# Editing an antibody Fv against a Ramlibacter DUF3135 protein

The target was a DUF3135 domain-containing protein from Ramlibacter, possibly a single domain of it. Its site was largely helical, mixing charged and hydrophobic side chains.

Target sequence: MDRMHPDVRARYRVLQQEADFALWRAREGNHEMRSRLQAALRNEGPAPADPELQELRRLEADAEAKYRELRDFLRAEFERVPVA

Starting Fv: VH: EVKLEESGGGLVQPGGSMKLSCAASGFTFSDYDMNWVRQSPEKGLEWVAEIGPKSKGSAIYYAESVKERFTILRDDSKSSVYLQMNSLRAEDTGIYYCSRDDNQPGPGSLFRMDVWGAGTTVTVSS VL: DIQMTQSPTSLSASVGETVTITCRTSENVFIFLTWYQQKQGKSPQVLVYNIYRLEDGVPSRFSGSGSGTQYSLKINSLQPEDFGTYYCQHNLLFPITFGGGTKLEIK

Computed backbone of the complex, before any changes:
Amino acid sequence: MDRMHPDVRARYRVLQQEADFALWRAREGNHEMRSRLQAALRNEGPAPADPELQELRRLEADAEAKYRELRDFLRAEFERVPVA
Amino acid sequence: EVKLEESGGGLVQPGGSMKLSCAASGFTFSDYDMNWVRQSPEKGLEWVAEIGPKSKGSAIYYAESVKERFTILRDDSKSSVYLQMNSLRAEDTGIYYCSRDDNQPGPGSLFRMDVWGAGTTVTVSS
Amino acid sequence: DIQMTQSPTSLSASVGETVTITCRTSENVFIFLTWYQQKQGKSPQVLVYNIYRLEDGVPSRFSGSGSGTQYSLKINSLQPEDFGTYYCQHNLLFPITFGGGTKLEIK
Repeated sequence: MDRMHPDVRARYRVLQQEADFALWRAREGNHEMRSRLQAALRNEGPAPADPELQELRRLEADAEAKYRELRDFLRAEFERVPVA
Repeated sequence: EVKLEESGGGLVQPGGSMKLSCAASGFTFSDYDMNWVRQSPEKGLEWVAEIGPKSKGSAIYYAESVKERFTILRDDSKSSVYLQMNSLRAEDTGIYYCSRDDNQPGPGSLFRMDVWGAGTTVTVSS
Repeated sequence: DIQMTQSPTSLSASVGETVTITCRTSENVFIFLTWYQQKQGKSPQVLVYNIYRLEDGVPSRFSGSGSGTQYSLKINSLQPEDFGTYYCQHNLLFPITFGGGTKLEIK
């Protein structure tokens, strides 16, 4: 499809923005956790606690779910395969 | 242990037919997308077909190069996926792998072919 | 179809060096970018998925990066067991496509 219907484009934009934001949050959390783990290995601070690791996993799962929704949307709009 | 095992390859003449099988074990087969991917020196890795789980309507997709000549099938009761290949051409020669794509909701899922079989070789000799 | 262009096609490097393999895509593939390693005579194995995520059991000397239409796999402190062929792959839309591969030879 060379051009999206305006309603489809609007939906695509929302899904992309939500997925990109969720990914950004997960990556910020991951970067912080890696930094703290490296510092802990150097005896320069405590290792992350279990609730903090669980929150990071939740952020990662949220980002994955939003990208799944984006992919499902795109596949339905542009690459839908007819059933025989 | 999660395992995929392909069989059914061999030598076939152009225009001939061949059916590949892939037997799965160690996981809930009915929950996964299953794929065939082939490999040749000329083209490298080339995705061939995918069949989805029943929960997604068992949706089927083909590469354009094999569409209408190949049929992918799954039998959840036997934990197996098949590839029926008809009207074979020299360009279909290669190693055929089956792979699963982790399509479960949840952390770390979705977006990779995480288990591959060892492959079965198909040679279409003219 | 989304085209995947890998560079370089082949690469020779010494143990201990750092190498980078690049994958350019004709469209944004978002997080749907996976790197596979294939050793001679074996099937491909996942190294990195979702652009950045290491598959379990993959050494931390491997890392992935990128966004939009350009993605990279980096191998720090190359080891003898790292030789083989590396492929990028997207699974955003059908057809699923792979890059042409990068053969890494240890010298």

Every verdict on binding came from a predicted interface score, and the structures too were computed rather than measured. Numbering is sequential along each chain, not an antibody scheme. The parent sequence means the best design so far.

## Design 1: heavy-chain Asp101Glu/Asn103Asp

In CDR-H3, Asp101 had no steady target contact, while Asn103 hydrogen-bonded to target Arg68. The design was a better predicted binder and became the parent sequence. Asp103 kept a backbone hydrogen bond and formed salt bridges with target Arg68 and Arg71, while Glu101 grazed Arg71. Charge pairing may have helped, but the edits were not separated.

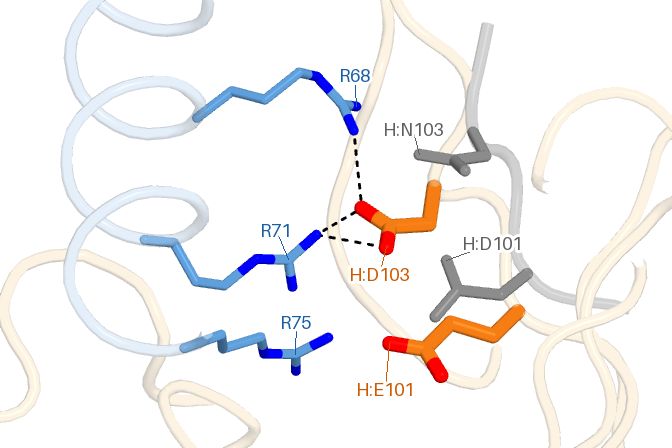
Heavy-chain Asp101Glu/Asn103Asp near target Arg68, Arg71 and Arg75, with old side chains gray, new ones orange and target residues blue. Throughout, dashed lines are the polar contacts of just the one model drawn; the discussion ignores those that don't recur across predictions.

## Design 2: light-chain Leu93Ile/Phe94Leu

In CDR-L3, Leu93 rested on target Leu74 and Arg75, and Phe94 on Arg75 and Glu79. The pair was far inferior by the score. No reliable pose emerged, so contacts could not explain why.

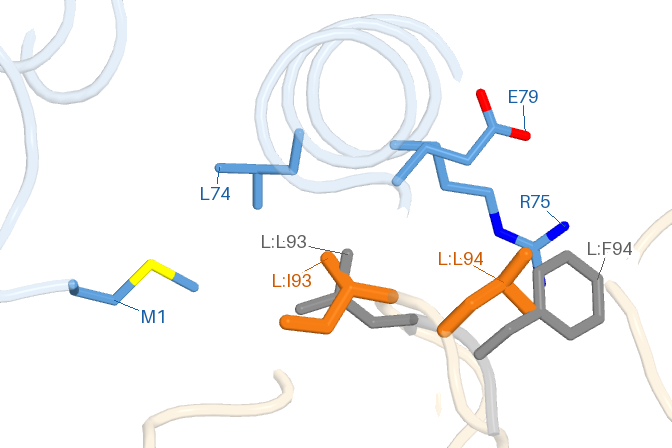
Light-chain Leu93Ile/Phe94Leu near target Leu74, Arg75 and Glu79.

## Design 3: heavy-chain Arg112Ala

Arg112 in CDR-H3 made no lasting target contact. With alanine, the Fv was expected to be a stronger binder, and the edit was kept. Ala112 made none either; removing a positive charge may have suited the arginine-rich site.

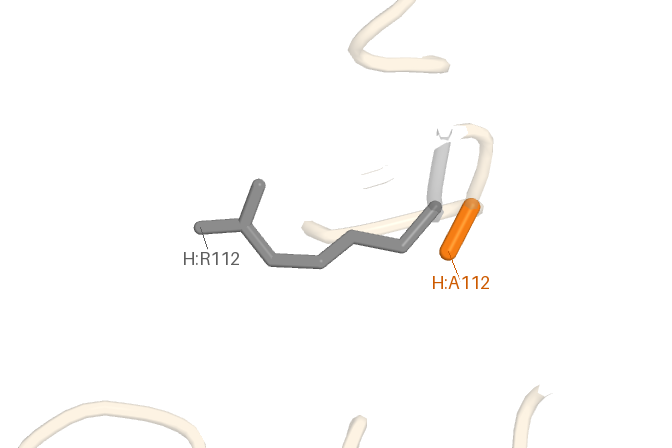
Heavy-chain Arg112Ala, with no target residue close enough to draw.

## Design 4: light-chain Phe30Val/Leu93Gly

Phe30 in CDR-L1 lay against target Tyr12, Gln16, Tyr67 and Leu70, and Leu93 against Leu74 and Arg75. A much poorer predicted binder resulted. It could not be placed confidently, perhaps because both edits removed hydrophobic bulk.

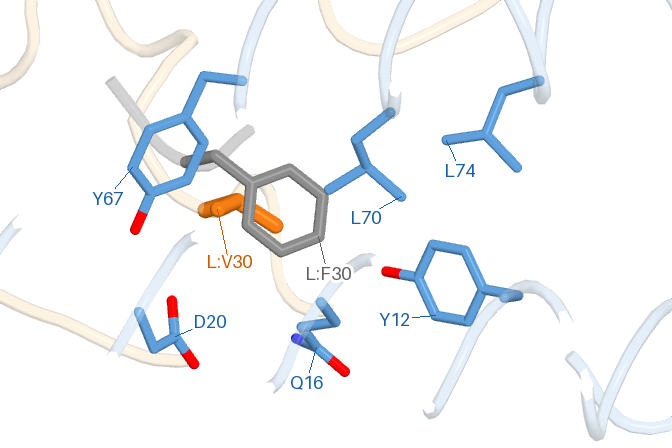
Light-chain Phe30Val near target Tyr12, Gln16, Tyr67 and Leu70.

## Design 5: heavy-chain Pro107Tyr

Pro107 in CDR-H3 touched target Ala61. The score hardly moved, and the parent sequence stayed. Tyr107 met target Arg57 and hydrogen-bonded to Glu60, but light-chain Ile31 lost target Leu23, possibly an even trade.

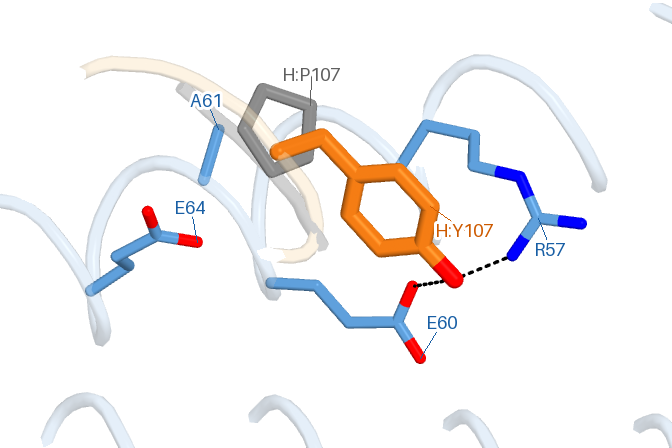
Heavy-chain Pro107Tyr near target Arg57, Glu60 and Ala61.

## Design 6: light-chain Phe32Ile/Tyr52Ile

Phe32 in CDR-L1 contacted target Tyr67 and Arg71; Tyr52 in CDR-L2 leaned on Arg27. This design was expected to be a far weaker binder. Ile32 retained only Arg71, Ile52 merely brushed Arg27, and heavy-chain Asp103 lost its Arg71 salt bridge. Isoleucines probably could not replace the broad aromatic faces.

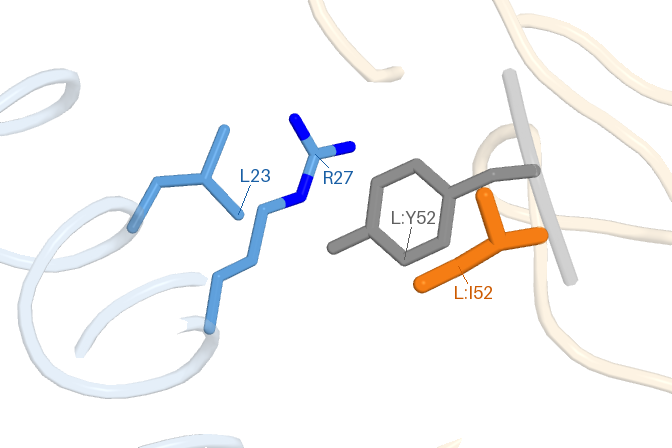
Light-chain Tyr52Ile near target Leu23 and Arg27.

## Design 7: heavy-chain Leu110Arg/light-chain Phe94Arg

Leu110 in CDR-H3 had no steady contact in the parent sequence, and Phe94 rested on target Arg75. The design was superior by the score, and both edits were carried forward. Arg110 found no stable partner. Arg94 stayed against Arg75 despite their like charges, adding a salt bridge and backbone hydrogen bond to target Glu79. That was a plausible source of the gain, though never isolated.

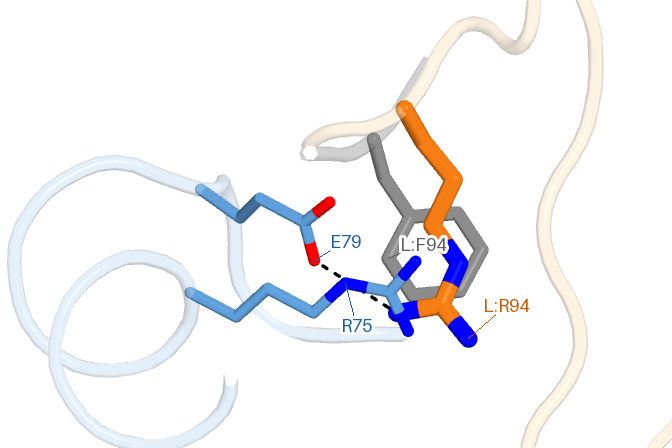
Light-chain Phe94Arg near target Arg75 and Glu79.

## Design 8: light-chain Phe32Ile

Phe32, lying against target Tyr67 and Arg71, was edited alone. The result was a poorer predicted binder. Ile32 again lost Tyr67, and heavy-chain Phe111 left target Glu64, although light-chain Leu92 gained target Leu74. The ring's contact with Tyr67 probably mattered.

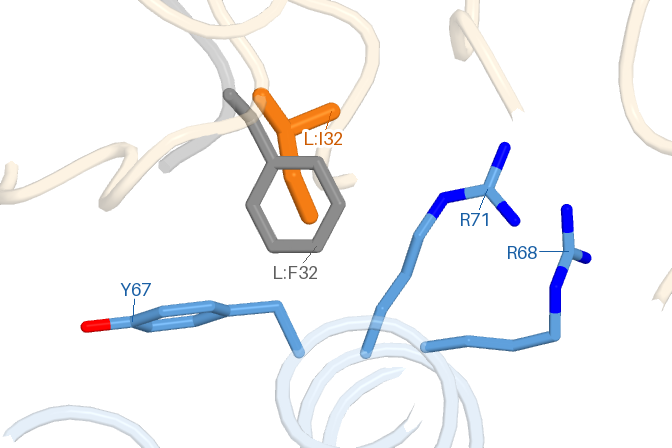
Light-chain Phe32Ile near target Tyr67, Arg68 and Arg71.

## Design 9: heavy-chain Phe111Leu/light-chain Arg94Tyr

Phe111 in CDR-H3 spanned target Glu64, Arg68 and Arg71, while Arg94 engaged Arg75 and Glu79. By the score, this pair was inferior. Leu111 scarcely reached its partners, and Tyr94 hydrogen-bonded to Arg75 but gave up the Glu79 salt bridge. CDR-H3 backbone bonds to target Glu64 also vanished. Either edit could have been responsible.

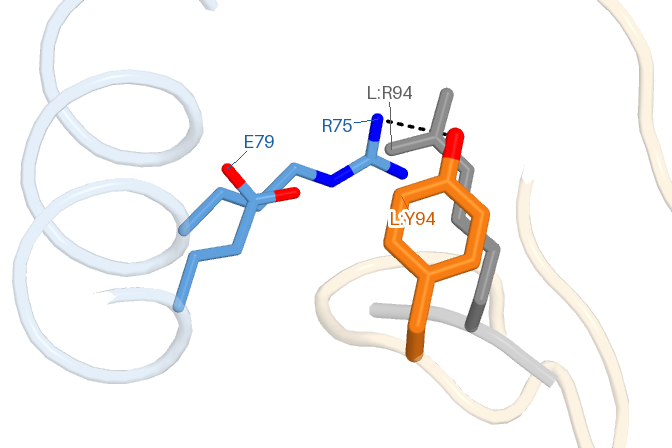
Light-chain Arg94Tyr near target Arg75 and Glu79.

## Design 10: heavy-chain Ala59Trp

Ala59 in CDR-H2 touched target Pro82. Predicted binding was about the same, and alanine stayed. Trp59 met target Val83 instead, apparently exchanging one loop contact for another.

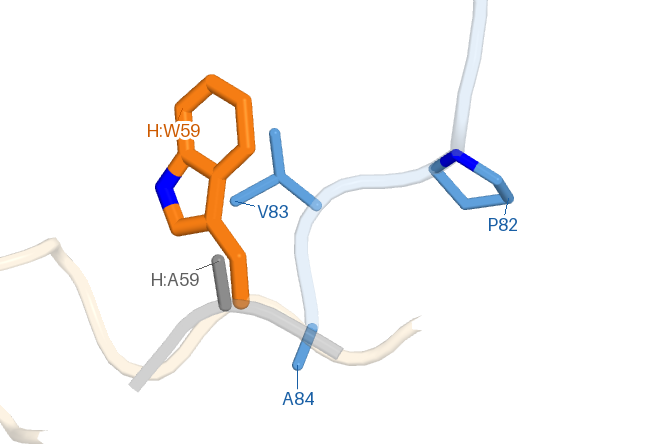
Heavy-chain Ala59Trp near target Pro82, Val83 and Ala84.

## Design 11: heavy-chain Asp103Asn

Asp103 formed salt bridges with target Arg68 and Arg71. Its reversion was level by the score and was not adopted. Asn103 kept the backbone bond to Arg68 and hydrogen-bonded to Arg71. The charge thus seemed dispensable here, casting doubt on those salt bridges as the explanation for Design 1.

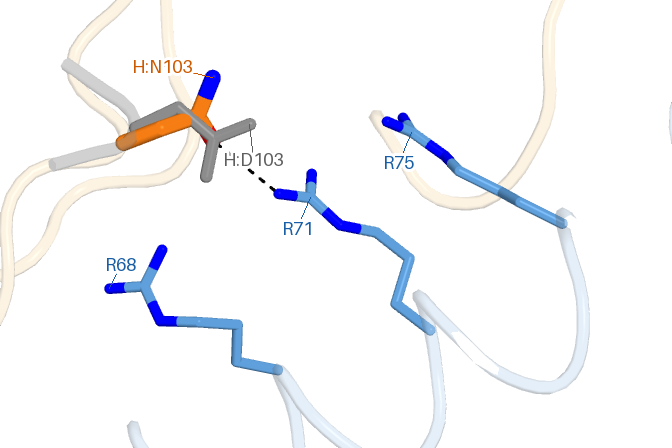
Heavy-chain Asp103Asn near target Arg68, Arg71 and Arg75.

## Design 12: heavy-chain Pro105Glu/light-chain Leu92Asp

Pro105 in CDR-H3 grazed target Arg68; Leu92 in CDR-L3 lay on Arg71, its backbone bonded to Arg75. The Fv was expected to be a much weaker binder and had no dependable pose. Burying a charge at 92 or loosening CDR-H3 may have outweighed any attraction to the arginines.

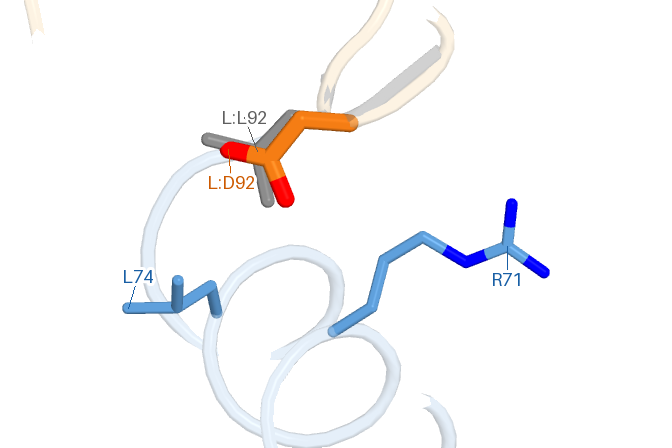
Light-chain Leu92Asp laid onto the earlier design's pose, near target Arg71 and Leu74.

## Design 13: light-chain Tyr52Leu/Leu92Tyr

Tyr52 contacted target Arg27 and Asn30, and Leu92 engaged Arg71 and Arg75. Together the edits gave a poorer predicted binder. Leu52 only skimmed Arg27, while Tyr92 kept the backbone bond but shifted from Arg71 to target Leu74. CDR-H3 contacts with target Glu64 also thinned, suggesting a wider disturbance.

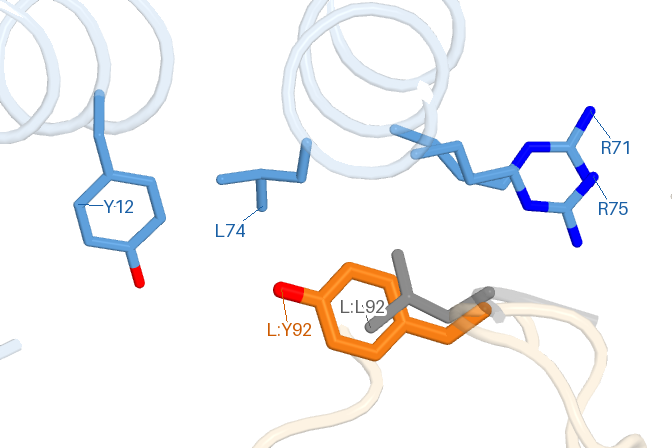
Light-chain Leu92Tyr near target Tyr12, Arg71, Leu74 and Arg75.

## Design 14: light-chain Phe32Tyr/Leu93Trp

Phe32 sat against target Tyr67 and Arg71, and Leu93 against Leu74 and Arg75. The design proved far inferior by the score. Tyr32 kept both partners and added a hydrogen bond to the Tyr67 backbone. Trp93 traded Arg75 for target Phe78 and Glu79, and CDR-H3 contacts rearranged. Extra bulk may have strained the fit, though neither edit was tested alone.

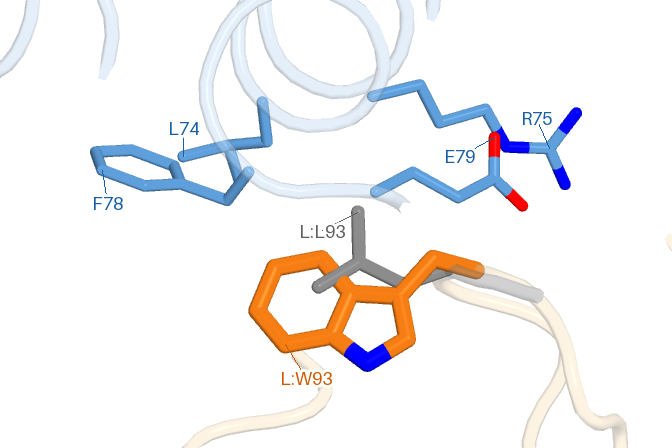
Light-chain Leu93Trp near target Leu74, Arg75, Phe78 and Glu79.

## Design 15: light-chain Phe30Tyr

Phe30 nestled among target Tyr12, Gln16, Tyr67 and Leu70. Tyrosine gave a comparable predicted binder and was not retained. It preserved most of the packing and hydrogen-bonded to Tyr12 and Gln16, perhaps just repaying the cost of taking its hydroxyl out of water.

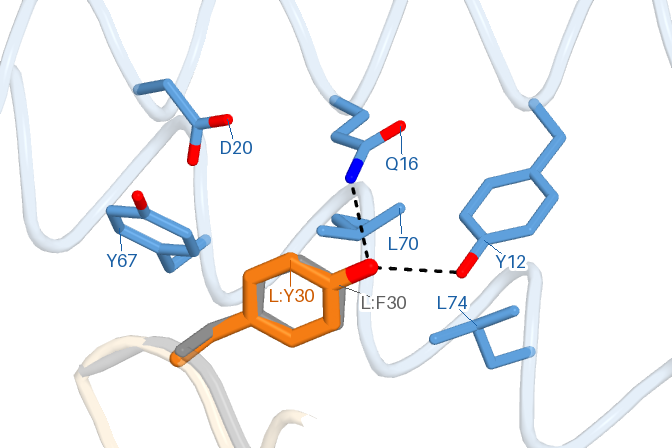
Light-chain Phe30Tyr near target Tyr12, Gln16, Tyr67 and Leu70.

## Design 16: heavy-chain Gly57Ser/light-chain Ile31Pro

Gly57 in CDR-H2 had no steady partner; Ile31 in CDR-L1 touched target Leu23 and Tyr67. The design was expected to be a weaker binder. Ser57 remained unengaged, Pro31 kept only Tyr67, and heavy-chain Asp103 lost its backbone bond to target Arg68. Either edit might have altered a loop's shape.

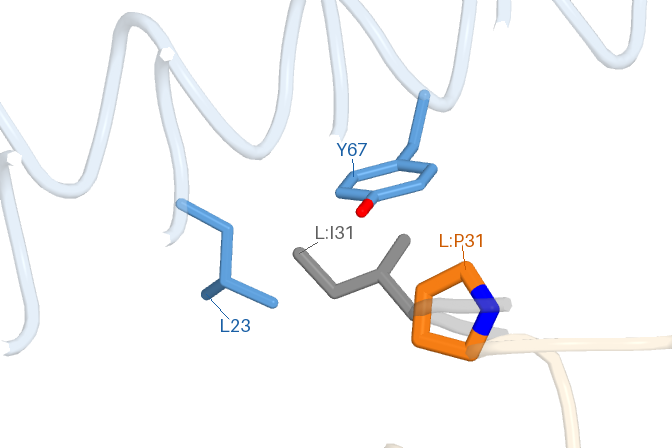
Light-chain Ile31Pro near target Leu23 and Tyr67.

## Design 17: heavy-chain Phe111His/light-chain Ile31Val

Phe111 covered target Glu64, Arg68 and Arg71, and Ile31 met Leu23 and Tyr67. The design roughly matched the parent sequence by the score and did not replace it. His111 held only Glu64, adding a hydrogen bond that may have compensated. Val31 kept only Tyr67, suggesting that the Leu23 contact was expendable.

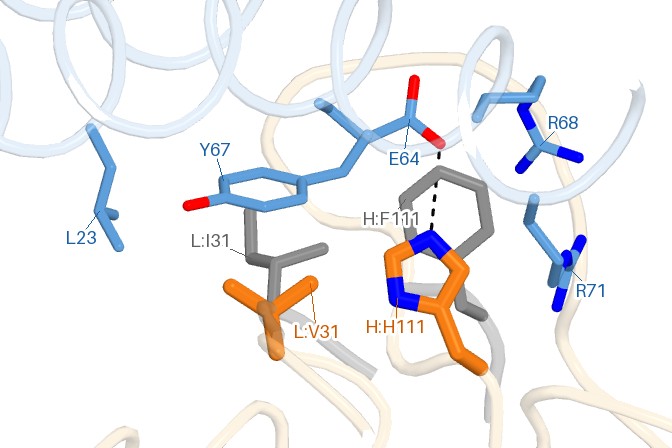
Heavy-chain Phe111His/light-chain Ile31Val near target Leu23, Glu64, Tyr67, Arg68 and Arg71.

## The final sequence

Design 7 was the best overall and a far better predicted binder than the start. It carried heavy-chain Asp101Glu/Asn103Asp/Leu110Arg/Arg112Ala and light-chain Phe94Arg, and its interface was modelled confidently.

Final Fv: VH: EVKLEESGGGLVQPGGSMKLSCAASGFTFSDYDMNWVRQSPEKGLEWVAEIGPKSKGSAIYYAESVKERFTILRDDSKSSVYLQMNSLRAEDTGIYYCSREDDQPGPGSRFAMDVWGAGTTVTVSS VL: DIQMTQSPTSLSASVGETVTITCRTSENVFIFLTWYQQKQGKSPQVLVYNIYRLEDGVPSRFSGSGSGTQYSLKINSLQPEDFGTYYCQHNLLRPITFGGGTKLEIK

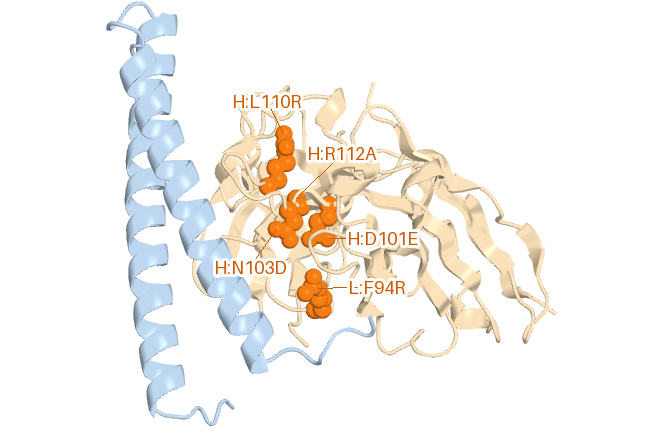
The final complex, with the target pale blue, the binder pale orange and side chains differing from the start as orange spheres.

## What the target wants

The predictions favored light-chain aromatics: phenylalanine or tyrosine at 30, phenylalanine at 32 against target Tyr67 and Arg71, and probably tyrosine at 52 against target Arg27. On evidence from paired edits, they also favored leucines at light-chain 92 and 93 along target Arg71, Leu74 and Arg75, and arginine at light-chain 94 beside target Glu79.

In the heavy chain, they accepted aspartate or asparagine at 103, facing target Arg68 and Arg71, and phenylalanine or possibly histidine at 111, against target Glu64. Alanine was preferred to arginine at heavy-chain 112, even without direct contact.

The clearest edit to avoid was light-chain Phe32Ile. Every design altering light-chain 52, 92 or 93 also lost predicted binding, as did those with light-chain Val30 or Pro31 or heavy-chain Leu111, always alongside another edit. Larger aromatics at heavy-chain 59 and 107 brought no predicted gain.